The starting design is a 69-residue minibinder that rests its first two helices, and the loop between them, against ribosomal RNA large subunit methyltransferase H from Myxococcota. All the structures and binding changes described here are a computer model's predictions rather than experimental observations.

Target: MRLRLLAVGKLKQAGLEALVDDYRKRSRALLPIELQWLRDMDGLRAKSPAGSRGSGPRRRVVLDERGQQIDSEALAGWLGSWRDQGVREVDFLIGDAHGFTPADREGADRVLALSKLTLPHRLAQVLLVEQLYRAGTILAGHPYHHR

Starting binder: SMFDQVREHLRKIFAWAVREGFSPELIGVVLEQTLEQEKNIGADVSPEEFAELYEEADRLVEALRRARQ

Predicted complex (target, then binder):
């Protein structure tokens, strides 16, 4: 099972890009993470079109402040359950600063909130990659939590 | 004061990031980006006061590194 992080907008900062690359490298042996930047929301929707929820080889997770805030064990639980169901690909969608519509959220398998706190928008990609790496370590039983 | 408000927000972000289990390196980036955003939206905080907030962020991260070793 592979993970796709699909985001509107490049990070545009070498320090943030380096962190994302490091987590993606560490995750290759756990759950491979693909990162793709899209120009706008239409490009994002075209790359990961909405389908019937809970069907087929793909799942879609929309990142939105109105979403479910979960801990790392719960996120690992989602990924583990989907892997056990034969899901091949999980898309994590990060929109622009204006966010997603109600229709976008309704069309997703999950709506995820990284924090209820107001955070700089560009951090969403970095925080998500770290959380996906962490979830992979939990599923594999590797010690990371105590670094 | 606006300084106190920004400082309280920084500390809430730090506490949240520690609870999430983020590495000290990632927490440092989160705090720096938080302060840059406050600065860019025109918070009524002097350059000297922002320097104190950046130094406090560095001290918080360094203390966390030591505590986790």
């Amino acid at each position: 099972m592979r993970l796709r992080l699909l985001a509107v907008g490049k990070l545009k900062q070498a320090g943030l890009e380096a962190l994302v690359d490091d987590y993606r490298k560490r995750s290759r042996a756990l759950l491979p993470i693909e990162l793709q930047w899209l120009r706008d929301m239409d490009g994002l929707r075209a790359k990961s079109p909405a389908g019937s929820r809970g069907s087929g080889p793909r799942r879609r997770v929309v990142l939105d402040e109105r979403g479910q805030q979960i801990d790392s064990e719960a996120l690992a639980g989602w990924l583990g359950s989907w892997r056990d169901q034969g899901v091949r690909e999980v898309d994590f969608l990060i929109g622009d600063a204006h966010g997603f519509t109600p229709a976008d959220r309704e069309g997703a398998d999950r709506v995820l909130a990284l924090s209820k706190l107001t955070l700089p928008h560009r951090l969403a990609q970095v925080l998500l990659v770290e959380q996906l790496y962490r979830a992979g370590t939990i599923l594999a039983g590797h010690p990371y939590h105590h670094r | 004061s606006m300084f106190d408000q920004v400082r309280e927000h920084l500390r809430k972000i730090f506490a949240w990031a520690v609870r999430e289990g983020f590495s000290p390196e990632l927490i440092g980036v989160v705090l720096e980006q938080t302060l840059e955003q406050e600065k860019n939206i025109g918070a009524d905080v002097s350059p000297e006061e922002f320097a104190e907030l950046y130094e406090e962020a560095d001290r918080l991260v360094e203390a966390l590194r030591r505590a986790r070793q």

On the binder's first helix, I13 and W16 lie against the target's L117 and L119, with W16 also reaching S115. In the loop, the backbone of G21 hydrogen bonds to the target's R134, and F22 sits against its L127, E130 and Q131. The second helix lays L26, V29, V30, Q33 and Q37 along a largely nonpolar surface that includes the target's L19, P120, L123 and L127. Each candidate below makes one mutation in the best design so far and is compared with that design.

## Candidate 1: Q33E

Binder Q33, on the second helix, hydrogen bonds to the target's Q13 and rests against its P120 and L123. What happens with Q33E, which trades the amide for an acid of similar shape?

The mutation is expected to hurt binding, and the model cannot place this candidate reliably. Glutamate's side chain cannot donate a hydrogen bond, and its charge may be costly to shield from water beside a proline and a leucine.

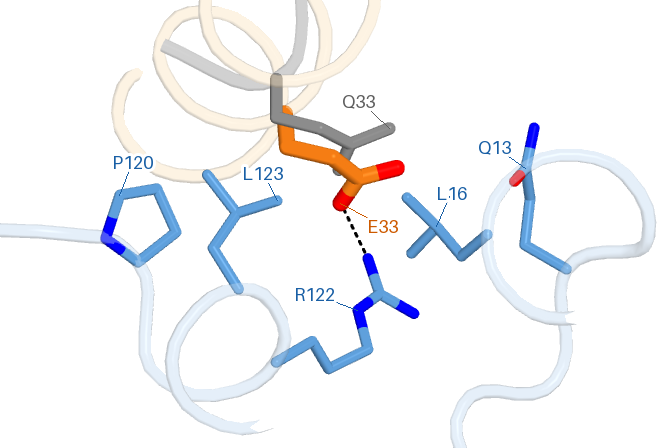
Q33E is shown near target Q13, P120, R122 and L123, with the old side chain gray, the new one orange and the target's residues blue. Each close-up shows one of several predicted models, with close polar atoms joined by dashes; some don't hold up in repeat predictions, and the text doesn't count them.

## Candidate 2: Q33R

Q33R replaces the same glutamine, the partner of target Q13, P120 and L123, with a longer, positive side chain. How does the opposite charge fare?

It is computed to be strongly unfavorable, again with no trustworthy pose. Arginine may crowd the site and be repelled by the target's nearby R122. Neither charge tried seems to suit this partly nonpolar spot.

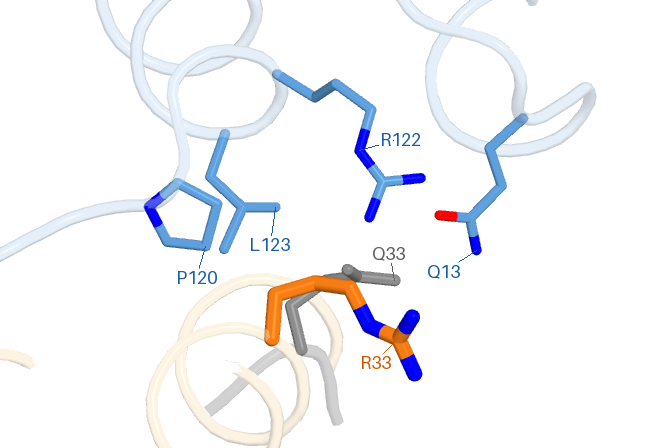
Q33R is shown with target Q13, P120, R122 and L123.

## Candidate 3: V29L

Binder V29, a turn earlier on the second helix, touches the target's L19. What comes of V29L, which stays hydrophobic and adds a carbon?

This mutation is expected to hurt, and the candidate's position on the target is uncertain. Leucine branches farther from the backbone than valine, so its forked tip may fit awkwardly here, though no reliable contacts confirm that.

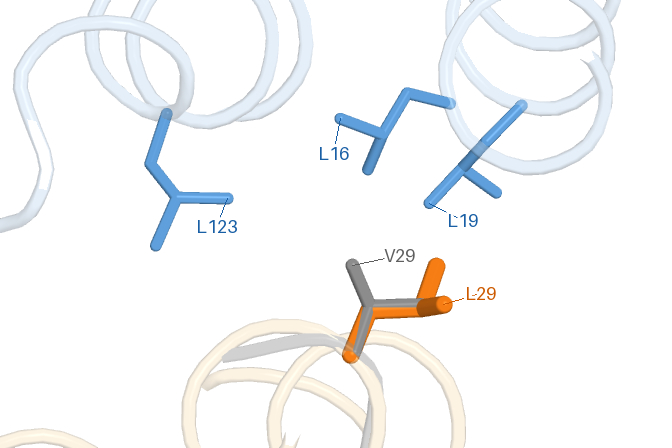
V29L appears beside target L16, L19 and L123.

## Candidate 4: Q37H

Farther along the second helix, binder Q37 leans on the target's P120. How does Q37H, which puts a ring there, compare?

The model computes it to be unfavorable. Histidine still rests on P120, so the contacts do not explain the decline. A rigid ring may simply adapt less well than glutamine to this end of the interface.

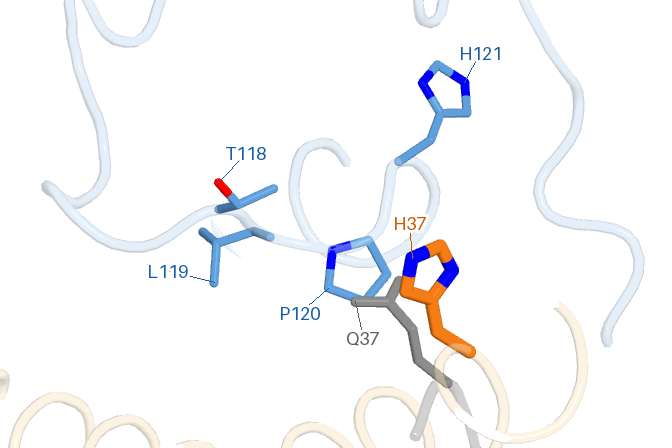
Q37H is drawn with target T118, L119, P120 and H121.

## Candidate 5: V30L

Binder V30 sits in the middle of the second helix, against the target's L123. What does the larger side chain of V30L do?

It is expected to hurt, and no dependable bound arrangement emerges. Valine may already fill the space between the helix and L123, in which case a leucine would push the two surfaces apart.

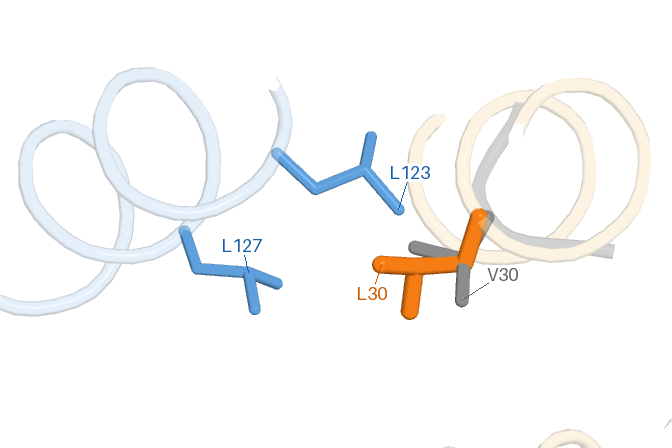
V30L is shown next to target L123 and L127.

## Candidate 6: Q33A

Q33A cuts the glutamine that meets target Q13, P120 and L123 back to a methyl group. How does a small, neutral residue do here?

The change is computed to be unfavorable, and the model is unsure where the binder sits. Alanine cannot form the hydrogen bond and offers little surface to replace it. Avoiding charge is apparently not enough, and the position probably also needs some bulk.

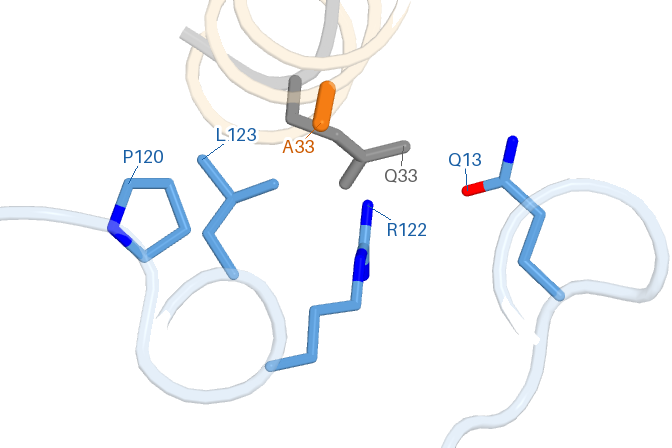
Q33A is shown among target Q13, P120, R122 and L123.

## Candidate 7: Q37S

Q37S shortens the binder's glutamine beside target P120 while keeping it polar. Does the length matter?

The mutation is computed to be about neutral, so the starting design stays in place. Serine still touches P120. Taken with Q37H, this suggests that the position accepts a small or flexible polar residue more readily than a ring.

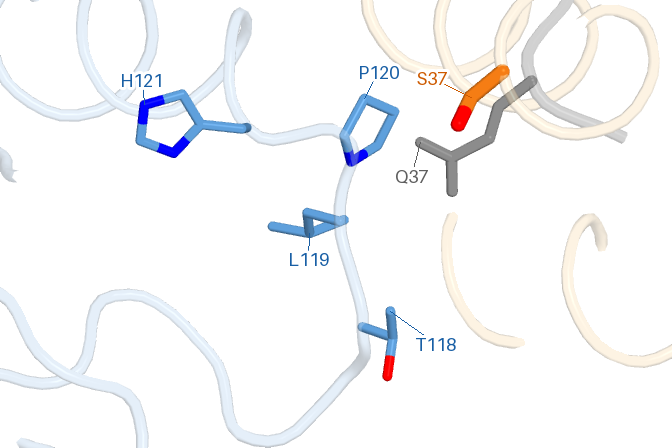
Q37S appears with target T118, L119, P120 and H121.

## Candidate 8: E25V

Binder E25, near the start of the second helix, only grazes the target's L19. What follows when E25V offers that leucine a hydrophobic neighbor?

This is expected to hurt badly, and the model finds no convincing placement. So slight an original contact does not account for the effect. The cause may lie within the binder, since glutamate generally stabilizes the first turn of a helix, while valine is a poorer helix former.

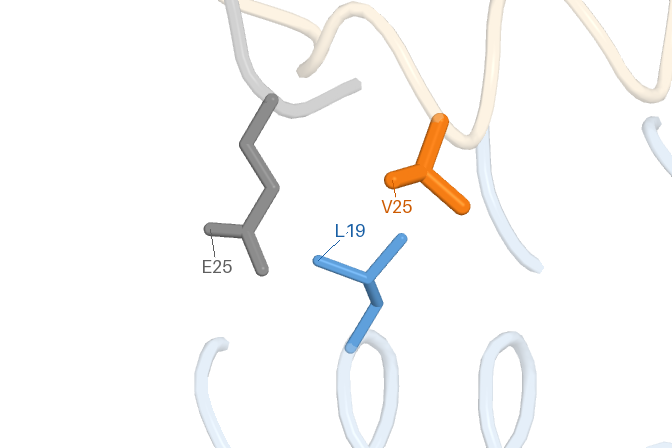
E25V is laid onto the earlier design's pose, beside target L19.

## Candidate 9: F22I

Binder F22 reaches from the loop to the target's L127, E130 and Q131. What is the effect of F22I, which is hydrophobic but has no ring?

The swap is computed to be unfavorable and leaves the pose in doubt. A flat ring can cover a leucine and the carbon stems of neighboring polar residues together. The shorter, branched isoleucine probably cannot span the same surface.

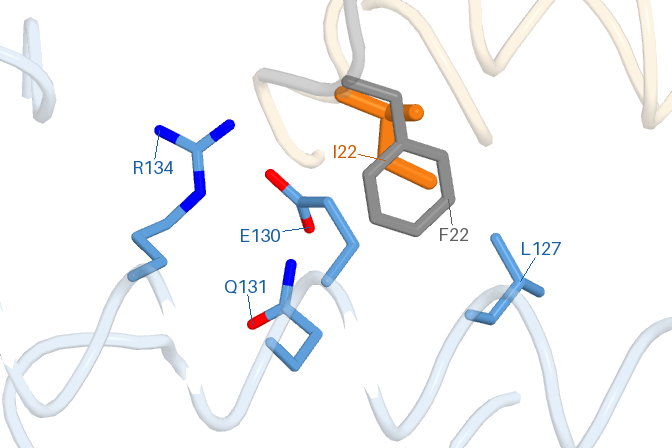
F22I is shown with target L127, E130, Q131 and R134.

## Candidate 10: S23P

Binder S23, in the loop just before the second helix, makes only glancing contact with the target's Y23. How does the design respond to a proline there, S23P?

The mutation is expected to help, and this candidate becomes the best design so far. The new P23 rests against the target's E130. Proline also restricts the backbone, so it may hold the loop in a shape that presents the neighboring F22 to the target. The candidates that follow carry S23P.

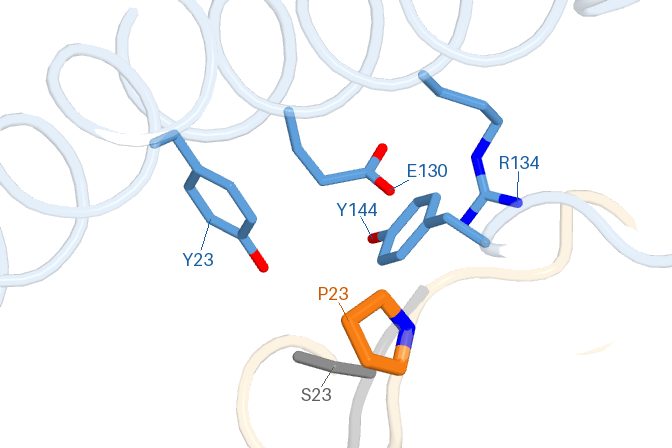
S23P is drawn near target Y23, E130, R134 and Y144.

## Candidate 11: E20K

At the end of the first helix, binder E20 just brushes the target's I70. What does reversing its charge with E20K bring?

The reversal is computed to be favorable. K20 hydrogen bonds to the backbone of the target's I70 and to its Q131. The likely reason is that lysine has the reach and the donor group to meet a backbone carbonyl, which glutamate's acid cannot satisfy. The best design so far now contains S23P+E20K, and both are carried forward.

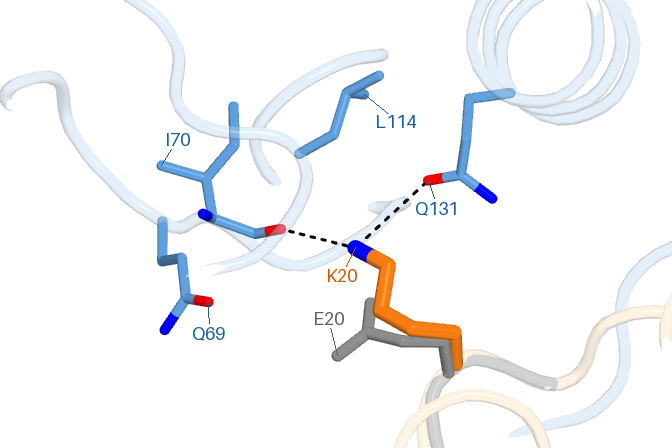
E20K is shown with target Q69, I70, L114 and Q131.

## Candidate 12: L26Y

Binder L26, on the second helix, lies against the target's L127 and E130. How is the larger aromatic side chain of L26Y received?

It is expected to hurt a great deal, and the binder has no reliable placement. Leucine probably fits snugly here, leaving little room for a rigid ring or for a hydroxyl that needs a partner.

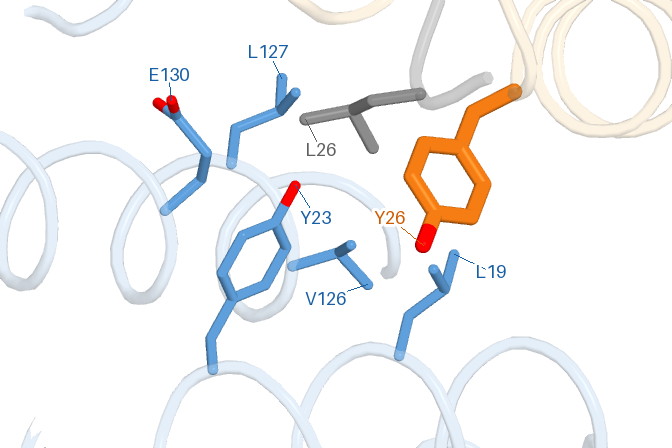
L26Y is overlaid on the earlier design's pose, among target L19, Y23, V126, L127 and E130.

## Candidate 13: I13V

In the best design so far, I13 on the first helix touches the target's L119. What changes when I13V removes one carbon?

Little changes, as the mutation is expected neither to help nor to hurt, and I13 is retained. Valine keeps the contact with L119, suggesting that either branched hydrophobic residue covers the part of the target that matters.

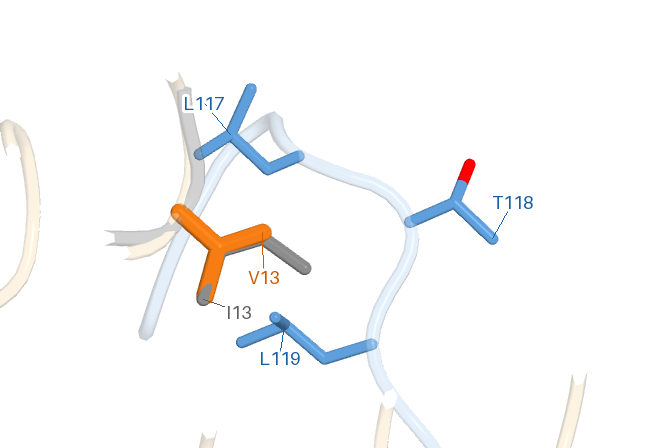
I13V appears beside target L117, T118 and L119.

## Candidate 14: V30R

V30R replaces the binder's valine against target L123 with a long, charged residue. What does the model make of it?

The result is computed to be highly unfavorable, with no credible pose. Arginine would bring both bulk and charge to a surface lined with leucines. Since V30L is also expected to hurt, though less, this position appears to need a compact nonpolar side chain.

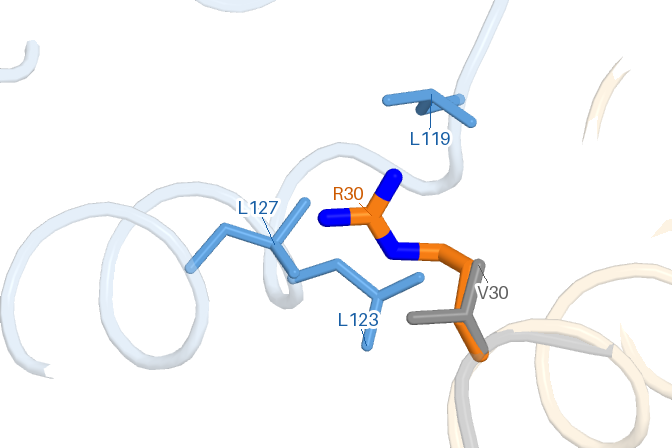
V30R is placed on the earlier design's pose, with target L119, L123 and L127.

## Candidate 15: F22A

F22A removes the binder's ring from against target L127, E130 and Q131. What happens with only a methyl group in its place?

Binding is expected to be hurt severely. A22 loses those contacts and merely skims the target's R134, and binder K20 loses its hydrogen bond to Q131. Binder W16 gains a hydrogen bond to target S115, and binder Q33 now touches target L16, but these do not compensate. The ring appears to anchor the loop.

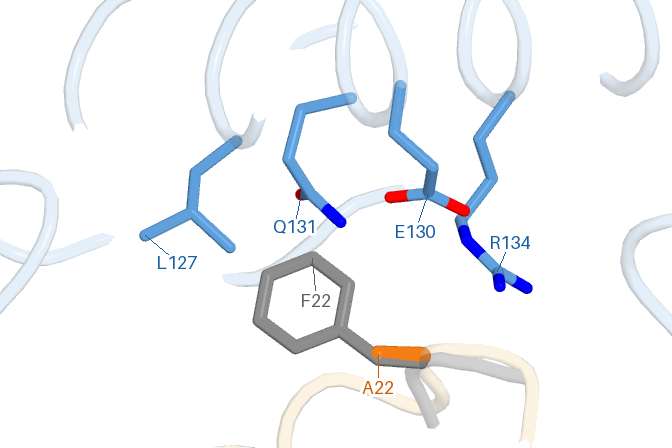
F22A is shown near target L127, E130, Q131 and R134.

## Candidate 16: Q33I

In the best design so far, Q33 hydrogen bonds to the target's Q13 and touches its L123. How does a branched hydrophobic residue, Q33I, compare?

It is computed to be roughly neutral and is not adopted. I33 gives up the hydrogen bond but lies against the target's L16, P120, R122 and L123. Elsewhere, binder W16 hydrogen bonds to S115, binder L26 meets V126, and binder E36 forms a salt bridge with R122.

These gains may offset the lost bond. Although the other mutations here were made in the starting design, together they suggest that position 33 suits an uncharged, medium-sized residue.

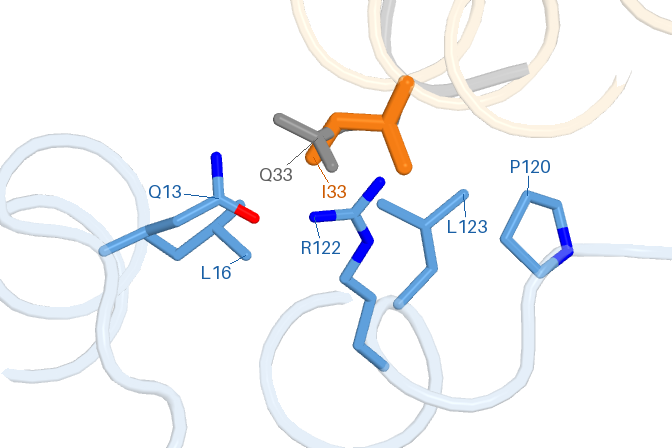
Q33I is drawn with target Q13, L16, P120, R122 and L123.

## Candidate 17: W16Y

Binder W16, on the first helix, now spreads across the target's S115, L117, L119 and L127. What results from exchanging one aromatic residue for another in W16Y?

The exchange is computed to be very unfavorable. Y16 touches the target's L114, S115 and L117 and hydrogen bonds to the backbone of L114, while binder Q33 picks up target L16. However, tyrosine no longer reaches L119 or L127. The nonpolar coverage of tryptophan's double ring seems to be worth more than the new hydrogen bond.

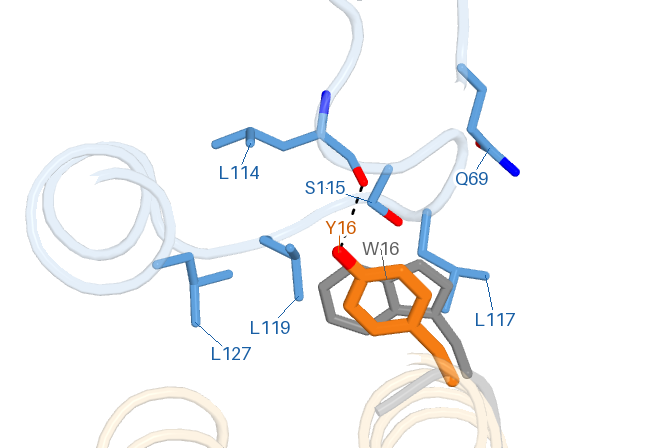
W16Y is shown with target Q69, L114, S115, L117, L119 and L127.

## Candidate 18: V29Q

V29Q turns the binder's valine against target L19 into a longer, polar residue. Which way does that move the prediction?

No clear change is expected, so V29 stays. Q29 touches both L16 and L19 of the target, while binder E25 settles against L19 and binder L26 against V126. Length alone therefore seems unlikely to explain the V29L result. Glutamine's flexible stem may lie along the leucines while its amide stays in water.

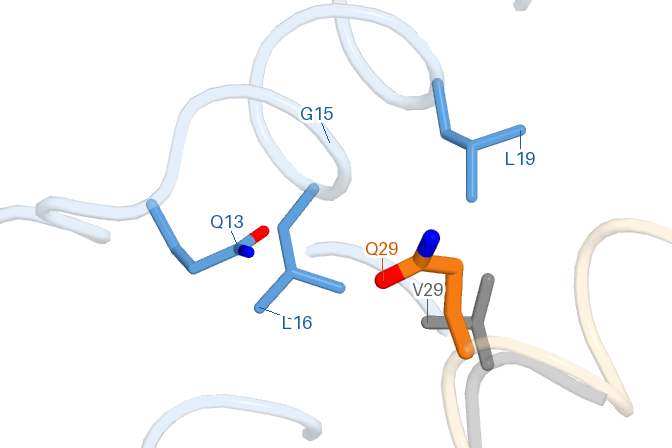
V29Q appears near target Q13, G15, L16 and L19.

## Candidate 19: F22Y

F22Y adds a hydroxyl to the binder's ring at target L127, E130 and Q131. What difference does it make?

The addition is computed to be about neutral, and F22 is kept. Y22 preserves the ring's contacts and hydrogen bonds to the backbone of L127, while binder K20 loses its bond to Q131, perhaps an even trade. Set beside F22I and F22A, this points to the aromatic ring as the feature that counts.

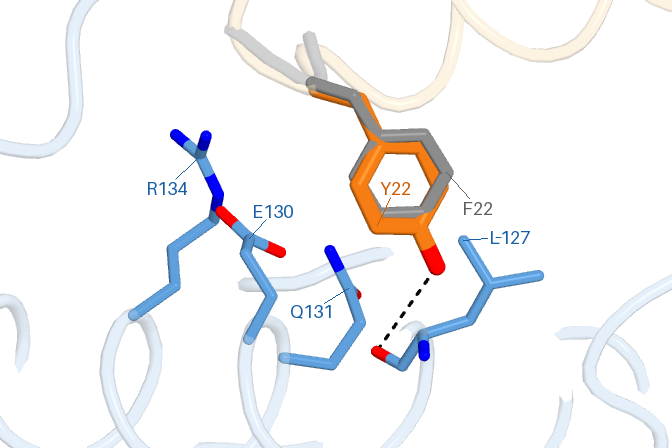
F22Y is shown with target L127, E130, Q131 and R134.

## What this target wants

The best design overall is candidate 11, which carries S23P+E20K. It is predicted to bind far better than the starting design, and the model is confident of its interface.

Final binder: SMFDQVREHLRKIFAWAVRKGFPPELIGVVLEQTLEQEKNIGADVSPEEFAELYEEADRLVEALRRARQ

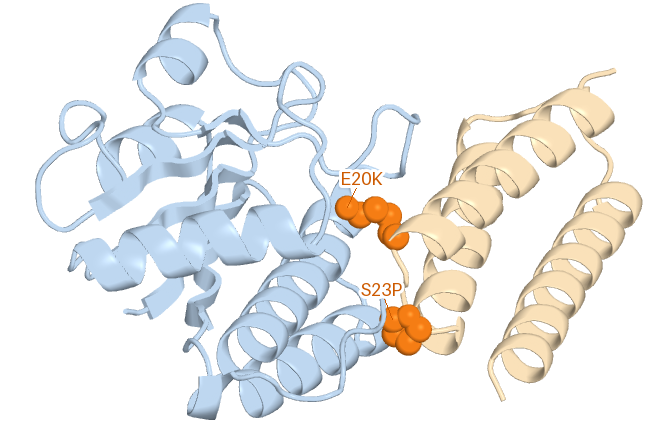
The whole final complex is shown with the target pale blue, the binder pale orange and the side chains changed by S23P+E20K as orange spheres.

The predictions favor a binder that covers the target's leucine-rich surface with closely fitted side chains. Binder position 16 calls for tryptophan over tyrosine, to reach L119 and L127, and position 22 for an aromatic ring, either phenylalanine or tyrosine. Leucine at 26 and valine at 30 complete this core against L127 and L123, and isoleucine or valine serves at 13.

Around the loop, the predictions favor lysine at 20, donating hydrogen bonds to the target's I70 backbone and Q131, and proline at 23, against E130. Backbone or side-chain hydrogen bonds also join binder G21 to target R134 and binder H9 to target T118 in the final model, though neither position was varied. There is some freedom along the second helix, with valine or glutamine at 29, glutamine or isoleucine at 33, and glutamine or serine at 37.

The computed results argue against larger residues at 26 and 30, against losing the ring at 22, and against charge or alanine at 33. They also disfavor leucine at 29, histidine at 37 and valine in place of E25. Extra contacts alone do not ensure better predicted binding, and the modelled gains come from lightly engaged positions in and beside the loop, with the hydrophobic core left intact.